The starting design is a 93-residue helical minibinder that sits against a helical surface of its target, the molecular chaperone DnaK from Pseudomonas (the sequence shown may be a single domain).

Target sequence: MTEEQLLAQSADDYMNAEQLAFFKQLLGTKADSIRERIRANQLLCQIERQADASDAASIEEDRTKALRLIDMDNGILANIKAALDAMSDGQYGYCQDTGEPITLKRLLLIPESLLCVDAMEARESRSRHQRAA

Starting binder sequence: SNPPMVFAMVLFPLMKRRALKEGLGDPEELDEAYEEFEKHVMNGDLDKMEEAIPELKELIKGGEEVYKEVYAKVSKNEKEFVAQEEAAEAAAQ

Predicted complex (target, then binder):
């Protein structure tokens, strides 16, 4: 099934067996890419630990960036796992905060999404307000 | 054949750092090339990531030699990294 065929289906078809199979494959492919990216950043960190001391400041900057990317990617993997668990529970595609369906266009871009756009923006607004306070 | 993502992601920053340290290219050009490369990494654009290595070689004086030397270092460390993972996995089982 193509993305165009997926988007042409009616709202009554939302997260039927065919759509769930499509997103399960998409999540699996993304998980593999993210694990590969984590391995690359881990290898870079290992190589940089062995670099000579004359590069110490540049090395530390590169290691810090790689560690932040690893942390971000582990977060994505956790969301992929949560999305796959939601498939098993019949909850995939429904916003965890509002219960409303997440748009198929959003899930095609970010299949591990657990929140609709409005809910994510609401959480980000609360986080900014709390940090500023 | 090796996964292009792993090698490109490791090769690029190491080649750039070596070129900057040894004065083998224009720092602004090298930094801009790395910023573009990072965008391709974040987008998962493997074709653009693979194209970035030959382009980086062209920005570096003696870029082919830098590539070969960095590639050898990455390949050696990758073999050691894989061996460490396999040992840790076996010990956990």
């Amino acid at each position: 099934m193509t993305e165009e065929q997926l988007l042409a289906q009616s709202a009554d078809d939302y997260m039927n067996a065919e759509q769930l199979a499509f997103f399960k494959q998409l999540l699996g492919t993304k998980a593999d890419s993210i694990r590969e990216r984590i391995r690359a950043n881990q290898l870079l960190c290992q190589i940089e630990r062995q670099a000579d001391a004359s590069d110490a400041a540049s090395i530390e900057e590169d290691r810090t960036k790689a560690l932040r990317l690893i942390d971000m990617d582990n977060g994505i993997l956790a969301n992929i796992k949560a999305a796959l668990d939601a498939m098993s529970d019949g909850q995939y595609g429904y916003c965890q905060d509002t219960g409303e369906p997440i748009t198929l266009k959003r899930l095609l871009l970010i299949p591990e999404s657990l929140l609709c756009v409005d809910a994510m923006e609401a959480r980000e607004s609360r986080s900014r307000h709390q940090r500023a306070a | 054949s090796n996964p292009p993502m792993v090698f490109a992601m490791v090769l690029f920053p190491l080649m750039k750092r070596r070129a900057l340290k040894e004065g083998l290219g224009d720092p602004e050009e090298l930094d801009e090339a790395y910023e573009e490369f990072e965008k391709h990494v974040m987008n998962g654009d493997l074709d653009k990531m693979e194209e970035a290595i030959p382009e980086l070689k062209e920005l570096i004086k003696g870029g082919e030699e830098v590539y070969k030397e960095v590639y050898a270092k990455v390949s050696k460390n990758e073999k050691e990294f894989v061996a460490q993972e396999e040992a840790a996995e076996a010990a956990a089982q």

The binder's first helix lays M5, V6, M9, V10, P13 and L14 along the target from E36 to I47, while its R17 and K21 pair with acidic target residues. The second helix contributes E38, V41 and M42. On the fourth, K73, N77, E78, F81 and E85 meet the target between R39 and Q50.

All structures and outcomes here come from computation, not from measurements of binding. Each variant is built on and compared with the baseline, the best design so far. Mutated positions always belong to the binder.

## Variant 1: position 73

What does K to G at position 73, in the fourth helix, do to the complex?

Result: It is predicted to destabilize the complex greatly, and the baseline stays. K73 rests against target I47, whereas the variant has no reliable pose. Glycine removes that side chain and tends to loosen helices, so either effect may contribute.

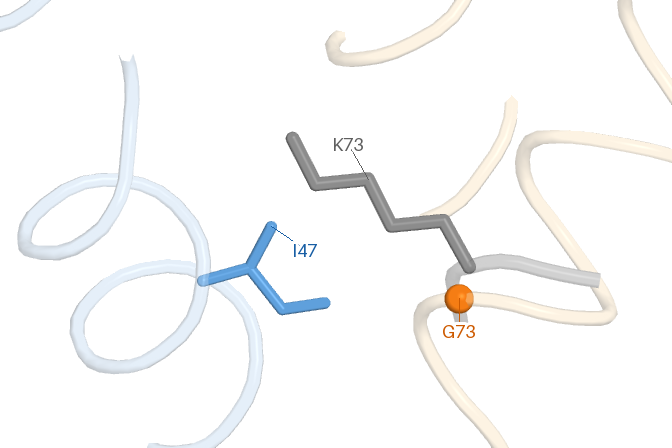
K to G at position 73 near target I47, overlaid on the baseline pose, with the old side chain in gray, the new residue in orange and the target in blue. These views use one predicted model apiece and draw its polar contacts as dashes; the description keeps to bonds found in a majority of the models.

## Variant 2: positions 72 and 78

How does the fourth helix take A to P at position 72 with E to L at position 78?

Result: Predicted binding is reduced, and the pair is dropped. A72 has no consistent target partner, E78 lies against target L43, and the variant's placement is uncertain. Proline may disturb the helix, but this comparison cannot separate the mutations.

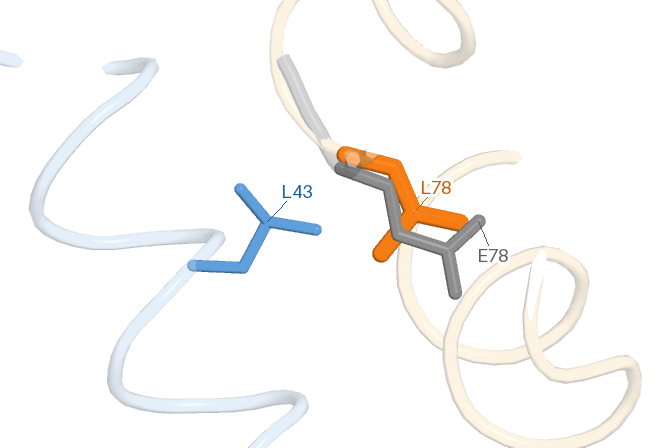
E to L at position 78, beside target L43.

## Variant 3: positions 10 and 73

What follows from V to D at position 10 together with K to F at position 73?

Result: Predicted binding is sharply reduced, and neither is kept. V10 nestles among target A40, L43 and L44, and K73 meets target I47. No dependable pose emerges for the variant. Burying aspartate in a nonpolar patch is probably costly, though the phenylalanine may share the blame.

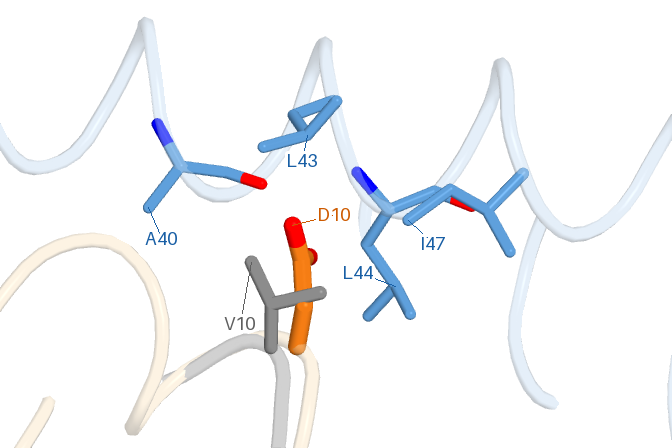
V to D at position 10, overlaid on the baseline pose, with target A40, L43, L44 and I47.

## Variant 4: positions 9 and 10

In the first helix, what is the effect of M to Q at position 9 plus V to M at position 10?

Result: The pair is predicted to destabilize the complex strongly and is discarded. M9 and V10 together cover target R37, A40, L43 and L44, while their replacements cannot be placed reliably. Added polarity at 9 or added length at 10 could spoil a close fit.

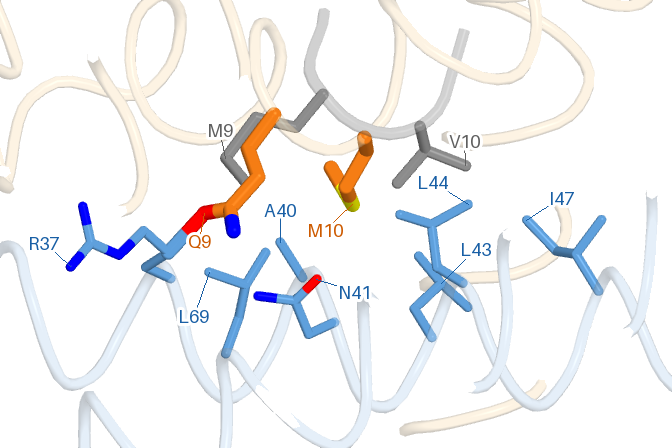
M to Q at position 9 and V to M at position 10, with target residues including R37, A40, L43 and L44.

## Variant 5: position 3

Does P to N at position 3, at the start of the first helix, matter?

Result: Predicted binding is greatly reduced, so proline stays. P3 only grazes target E36, and the variant lacks a trustworthy pose. The contacts do not explain so large a loss, though proline may help set the helix's start.

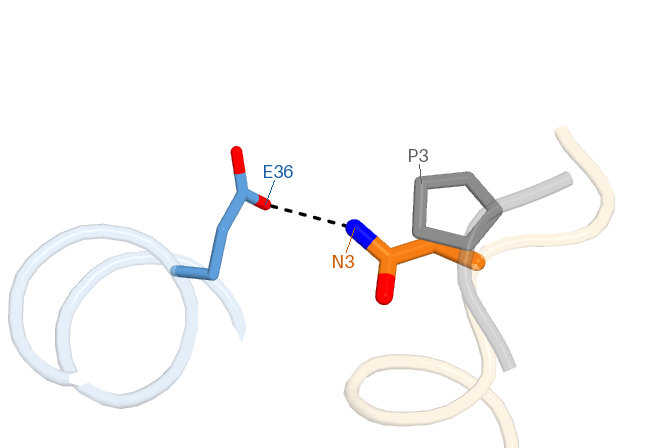
P to N at position 3, near target E36.

## Variant 6: positions 17 and 81

How does the design fare with R to V at position 17 and F to N at position 81?

Result: Predicted binding falls steeply, and the baseline holds. R17 forms salt bridges with target E48 and D62, and F81 lies across target Q42, L43 and Q46. The new pose is uncertain. Valine lacks the charge and asparagine the broad ring, so either loss could be responsible.

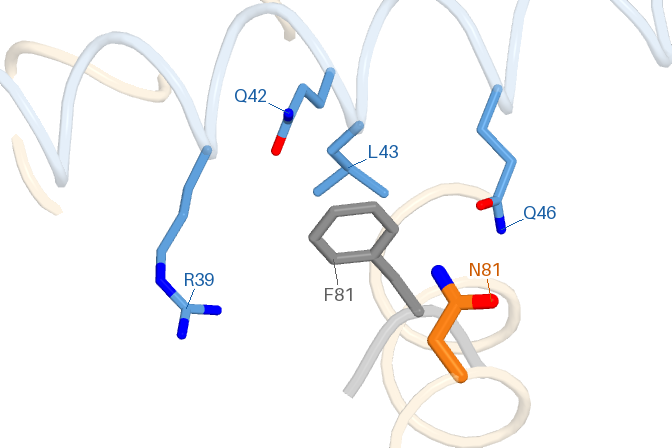
F to N at position 81, overlaid on the baseline pose, with target R39, Q42, L43 and Q46.

## Variant 7: position 72

What does A to P at position 72 do by itself?

Result: It is predicted to destabilize the complex and is not retained. A72 has no regular target contact to lose, yet the variant cannot be positioned with confidence. Proline lacks the backbone hydrogen that a helix uses for bonding, so distortion is a likely cause. This mutation alone could account for variant 2.

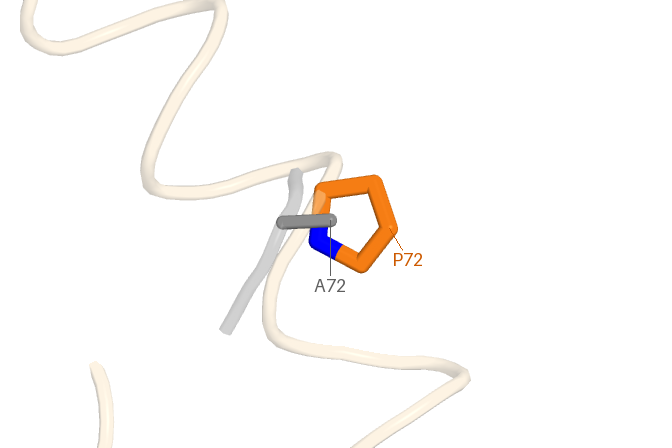
A to P at position 72, with no target residue close enough to draw.

## Variant 8: position 80

What happens when E to R at position 80 reverses a charge on the fourth helix?

Result: Predicted binding is strongly reduced, and glutamate remains. E80 merely brushes target Q46, and the arginine variant has no well-defined pose. That faint contact leaves the size of the loss unexplained.

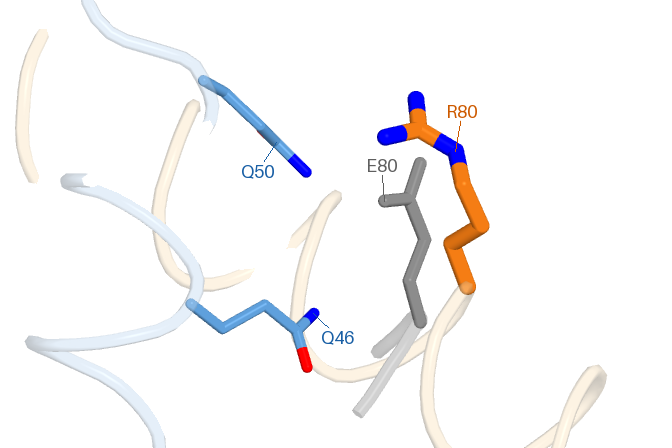
E to R at position 80, overlaid on the baseline pose, with target Q46 and Q50.

## Variant 9: positions 21 and 38

What comes of K to N at position 21 combined with E to K at position 38?

Result: The combination is predicted to destabilize the complex severely and is set aside. K21 pairs with target D52 and D55, and E38 with target K65. The variant's contacts are uncertain, but asparagine cannot form salt bridges, and lysine at 38 may be repelled by positive target residues.

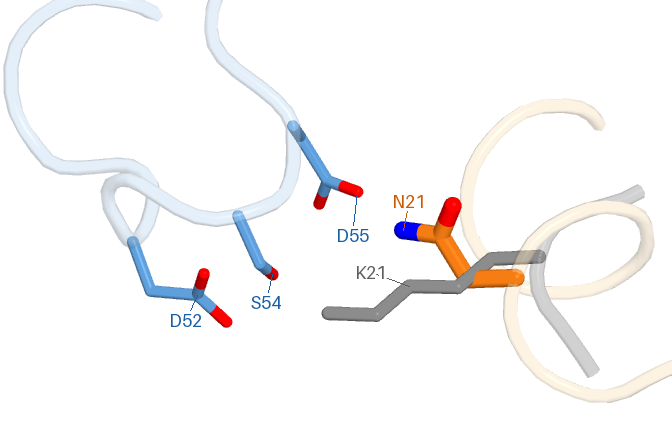
K to N at position 21, overlaid on the baseline pose, with target D52, S54 and D55.

## Variant 10: positions 4 and 78

How does the complex respond to P to E at position 4 with E to L at position 78?

Result: Predicted binding is improved, and this becomes the baseline. Position 4 has no lasting target contact before or after. L78 meets target L43 as glutamate did, plausibly a better nonpolar match, although neither mutation is isolated. Elsewhere, binder V6 gains target R39 and binder M9 gains target E36, while binder M5 loses its hold on target E36 and R37, and binder K21 its bridge to target D52.

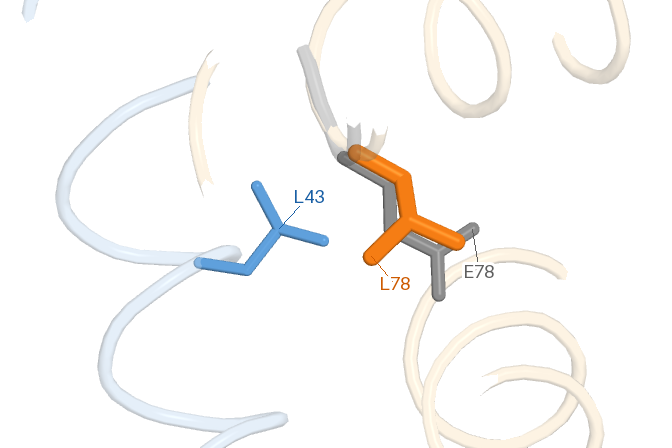
E to L at position 78, next to target L43.

## Variant 11: positions 2 and 78

What is the effect of N to D at position 2, in the opening loop, plus L to I at position 78?

Result: Predicted binding is greatly reduced, and both are dropped. D2 keeps the backbone hydrogen bond to target E36 and also leans on that residue, while I78 still meets target L43. Binder V6 and M9 lose their recent gains as M5 and V41 pick up contacts. These modest shifts do not clearly explain the outcome, though aspartate beside target E36 may bring repulsion.

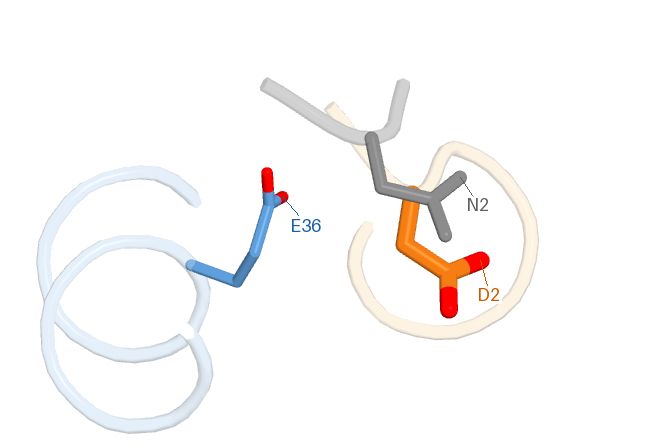
N to D at position 2, beside target E36.

## Variant 12: positions 21 and 78

What follows from K to R at position 21 together with L to F at position 78?

Result: The pair is predicted to stabilize the complex, and both enter the baseline. Position 21 trades a salt bridge with target D55 for one with target D62. F78 stays against target L43, perhaps covering it more fully than leucine. Either mutation could supply the gain.

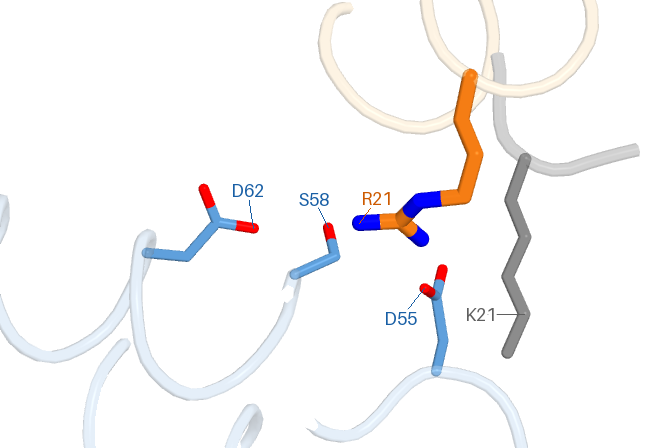
K to R at position 21, with target D55, S58 and D62.

## Variant 13: positions 6 and 9

How does the first helix take V to H at position 6 and M to Q at position 9?

Result: Predicted binding drops sharply, so the baseline stands. V6 fits against target E36, R39 and A40, but H6 only skims E36. Q9 keeps target R37 and A40 while losing E36. The binder shifts, breaking the polar links made by its N2, E38 and V41. This face seems to prefer its original nonpolar residues, although Q9 again comes with another mutation.

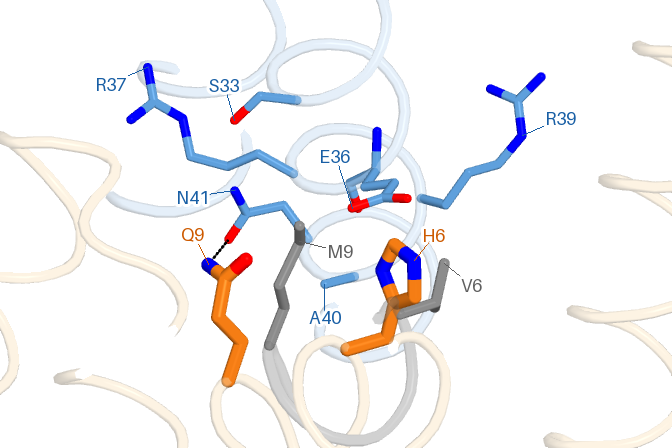
V to H at position 6 and M to Q at position 9, with target residues including E36, R37, R39 and A40.

## Variant 14: position 41

What does V to R at position 41, in the second helix, do?

Result: It is predicted to destabilize the complex greatly, and valine stays. V41 makes a backbone hydrogen bond to target S33, whereas R41 only grazes target S33, R37 and N41. Binder V74 gains target I47, but binder E38 loses its salt bridge to target R37, and binder M42 leaves target K30 and I34. A long positive side chain near target R37 may push this helix away.

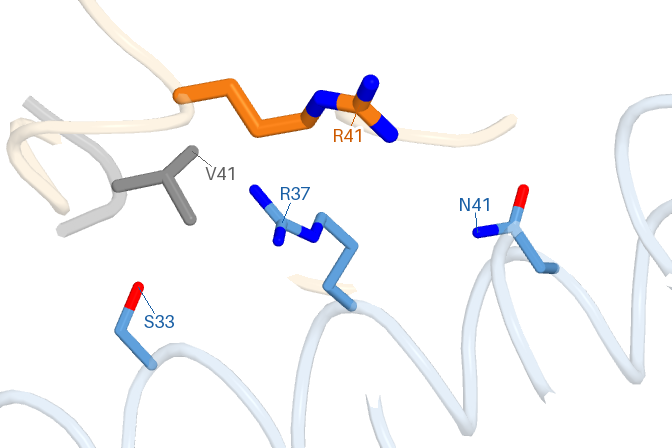
V to R at position 41, with target S33, R37 and N41.

## Variant 15: position 42

How does M to F at position 42, on the same helix, compare with the baseline?

Result: Predicted binding is much reduced, and methionine is retained. M42 settles against target K30 and I34, while F42 just brushes target S33. The bridge from binder E38 to target R37 also disappears. A rigid ring probably cannot follow the surface as flexible methionine does.

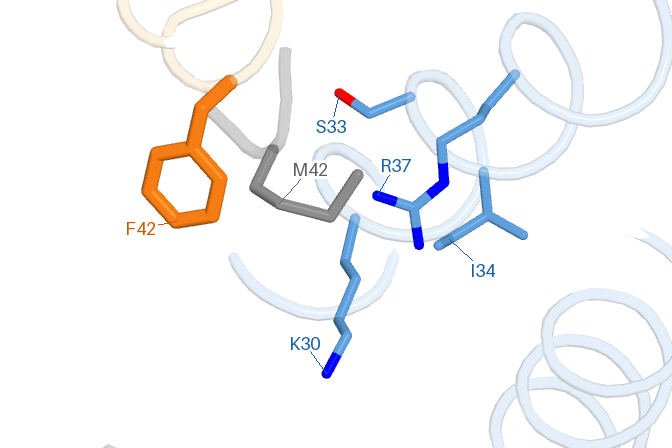
M to F at position 42, with target K30, S33, I34 and R37.

## Variant 16: position 78

What happens with F to V at position 78 alone?

Result: The mutation is predicted to destabilize the complex strongly and is discarded. Both side chains touch target L43, so the contact partner does not explain the difference. Valine's smaller surface and weaker preference for helices are plausible reasons. Isoleucine in variant 11 likewise branches close to the backbone.

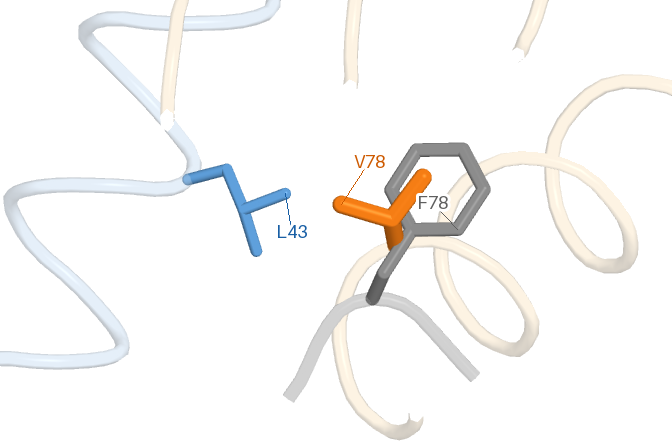
F to V at position 78, beside target L43.

## Variant 17: positions 77 and 78

What comes of N to A at position 77 with F to H at position 78?

Result: Predicted binding is severely reduced, and neither is carried forward. A77 still touches target I47 but lacks asparagine's hydrogen bond to target Q50. H78 remains on target L43 with a smaller, more polar ring. Binder V6, M9 and R17 also lose contacts, while binder E38 gains a bridge to target K65. Either mutation may drive the loss.

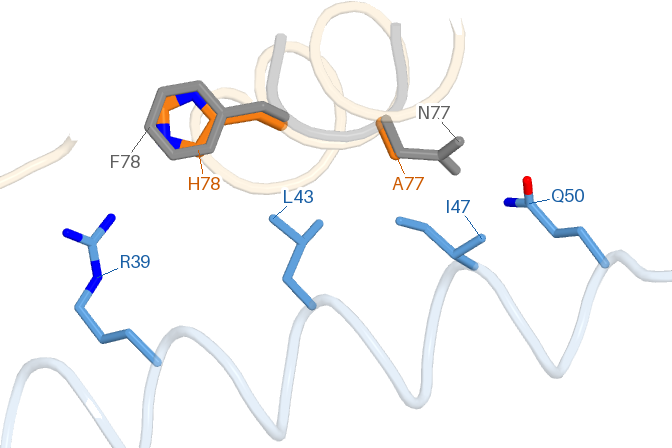
N to A at position 77 and F to H at position 78, with target R39, L43, I47 and Q50.

## Variant 18: positions 5 and 84

How does the design fare with M to N at position 5 and Q to F at position 84?

Result: Predicted binding is reduced, leaving the baseline in place. M5 only skims target S33, whereas N5 hydrogen-bonds to target E36. Q84 grazes target Q46, and F84 finds no regular partner. Despite added packing by binder P13 and M42, the polar links from binder E38 and V41 vanish and binder R17 loses some packing, which may outweigh the new bond.

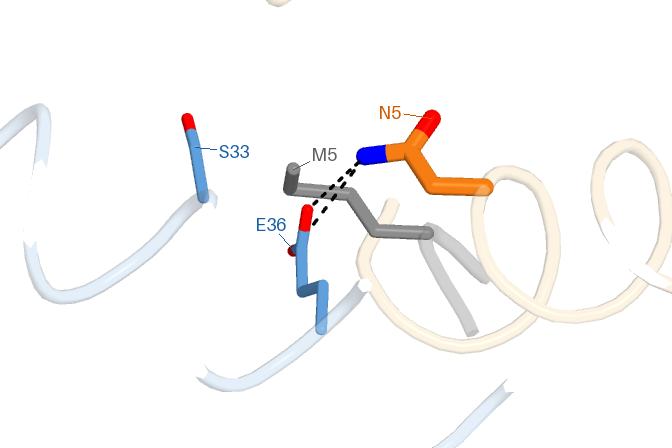
M to N at position 5, with target S33 and E36.

## Variant 19: position 13

What is the effect of P to Y at position 13, within the first helix?

Result: It is predicted to stabilize the complex and joins the baseline. P13 scarcely reaches target L44, while Y13 rests against it. Binder N2 also settles onto target E36, and binder E80 gains a hydrogen bond to target Q50. The ring probably covers the leucine better, and removing proline may also make the helix more regular.

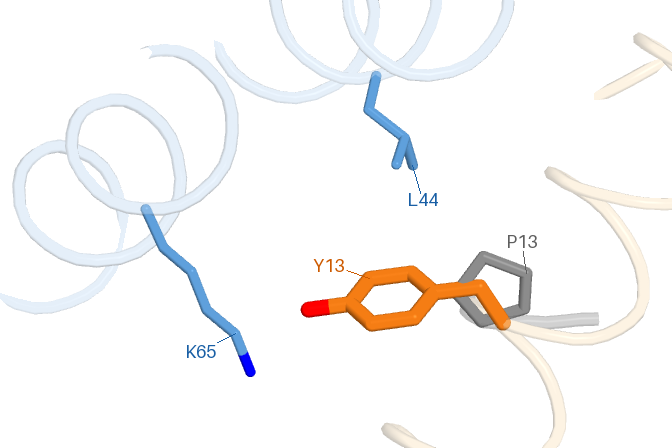
P to Y at position 13, with target L44 and K65.

## What the target asks of a binder

The best design is variant 19, with predicted binding greatly improved over the start. Overall it carries P to E at position 4, P to Y at position 13, K to R at position 21 and E to F at position 78.

Final binder sequence: SNPEMVFAMVLFYLMKRRALREGLGDPEELDEAYEEFEKHVMNGDLDKMEEAIPELKELIKGGEEVYKEVYAKVSKNFKEFVAQEEAAEAAAQ

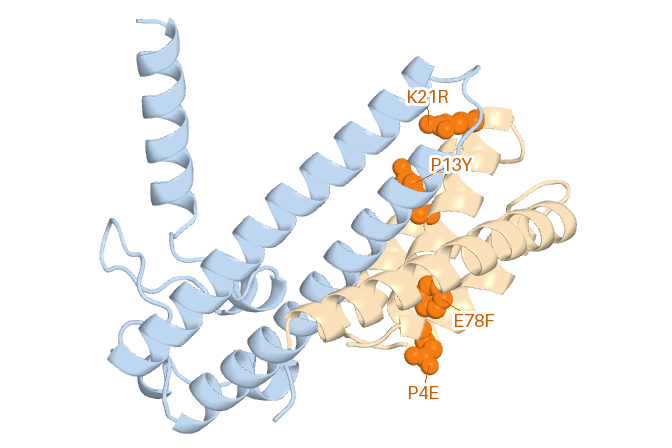
The whole final complex, with the target in pale blue, the binder in pale orange and side chains that differ from the start as orange spheres.

The predictions favor nonpolar cover over target A40, L43, L44 and I47. Binder V6, M9, V10 and L14 supply it, along with the aromatic rings of Y13, F78 and F81. Single mutations support tyrosine over proline at 13 and phenylalanine over valine at 78, while the evidence at 6, 9, 10 and 81 comes from pairs. On the second helix, the predictions prefer compact V41 and flexible M42.

Around this core, the favored design matches charges: binder R17 with target E48 and D62, binder R21 with target D62, binder E38 with target R37, and binder E85 with target R39. Binder N2 and E80 add hydrogen bonds, and binder K73 and N77 flank target I47.

The predictions argue against polar or charged replacements in the nonpolar core, arginine at 41 or 80, phenylalanine at 42, proline at 72 and glycine at 73. They also favor keeping proline at position 3, at the start of the first helix, even though it has little contact with the target.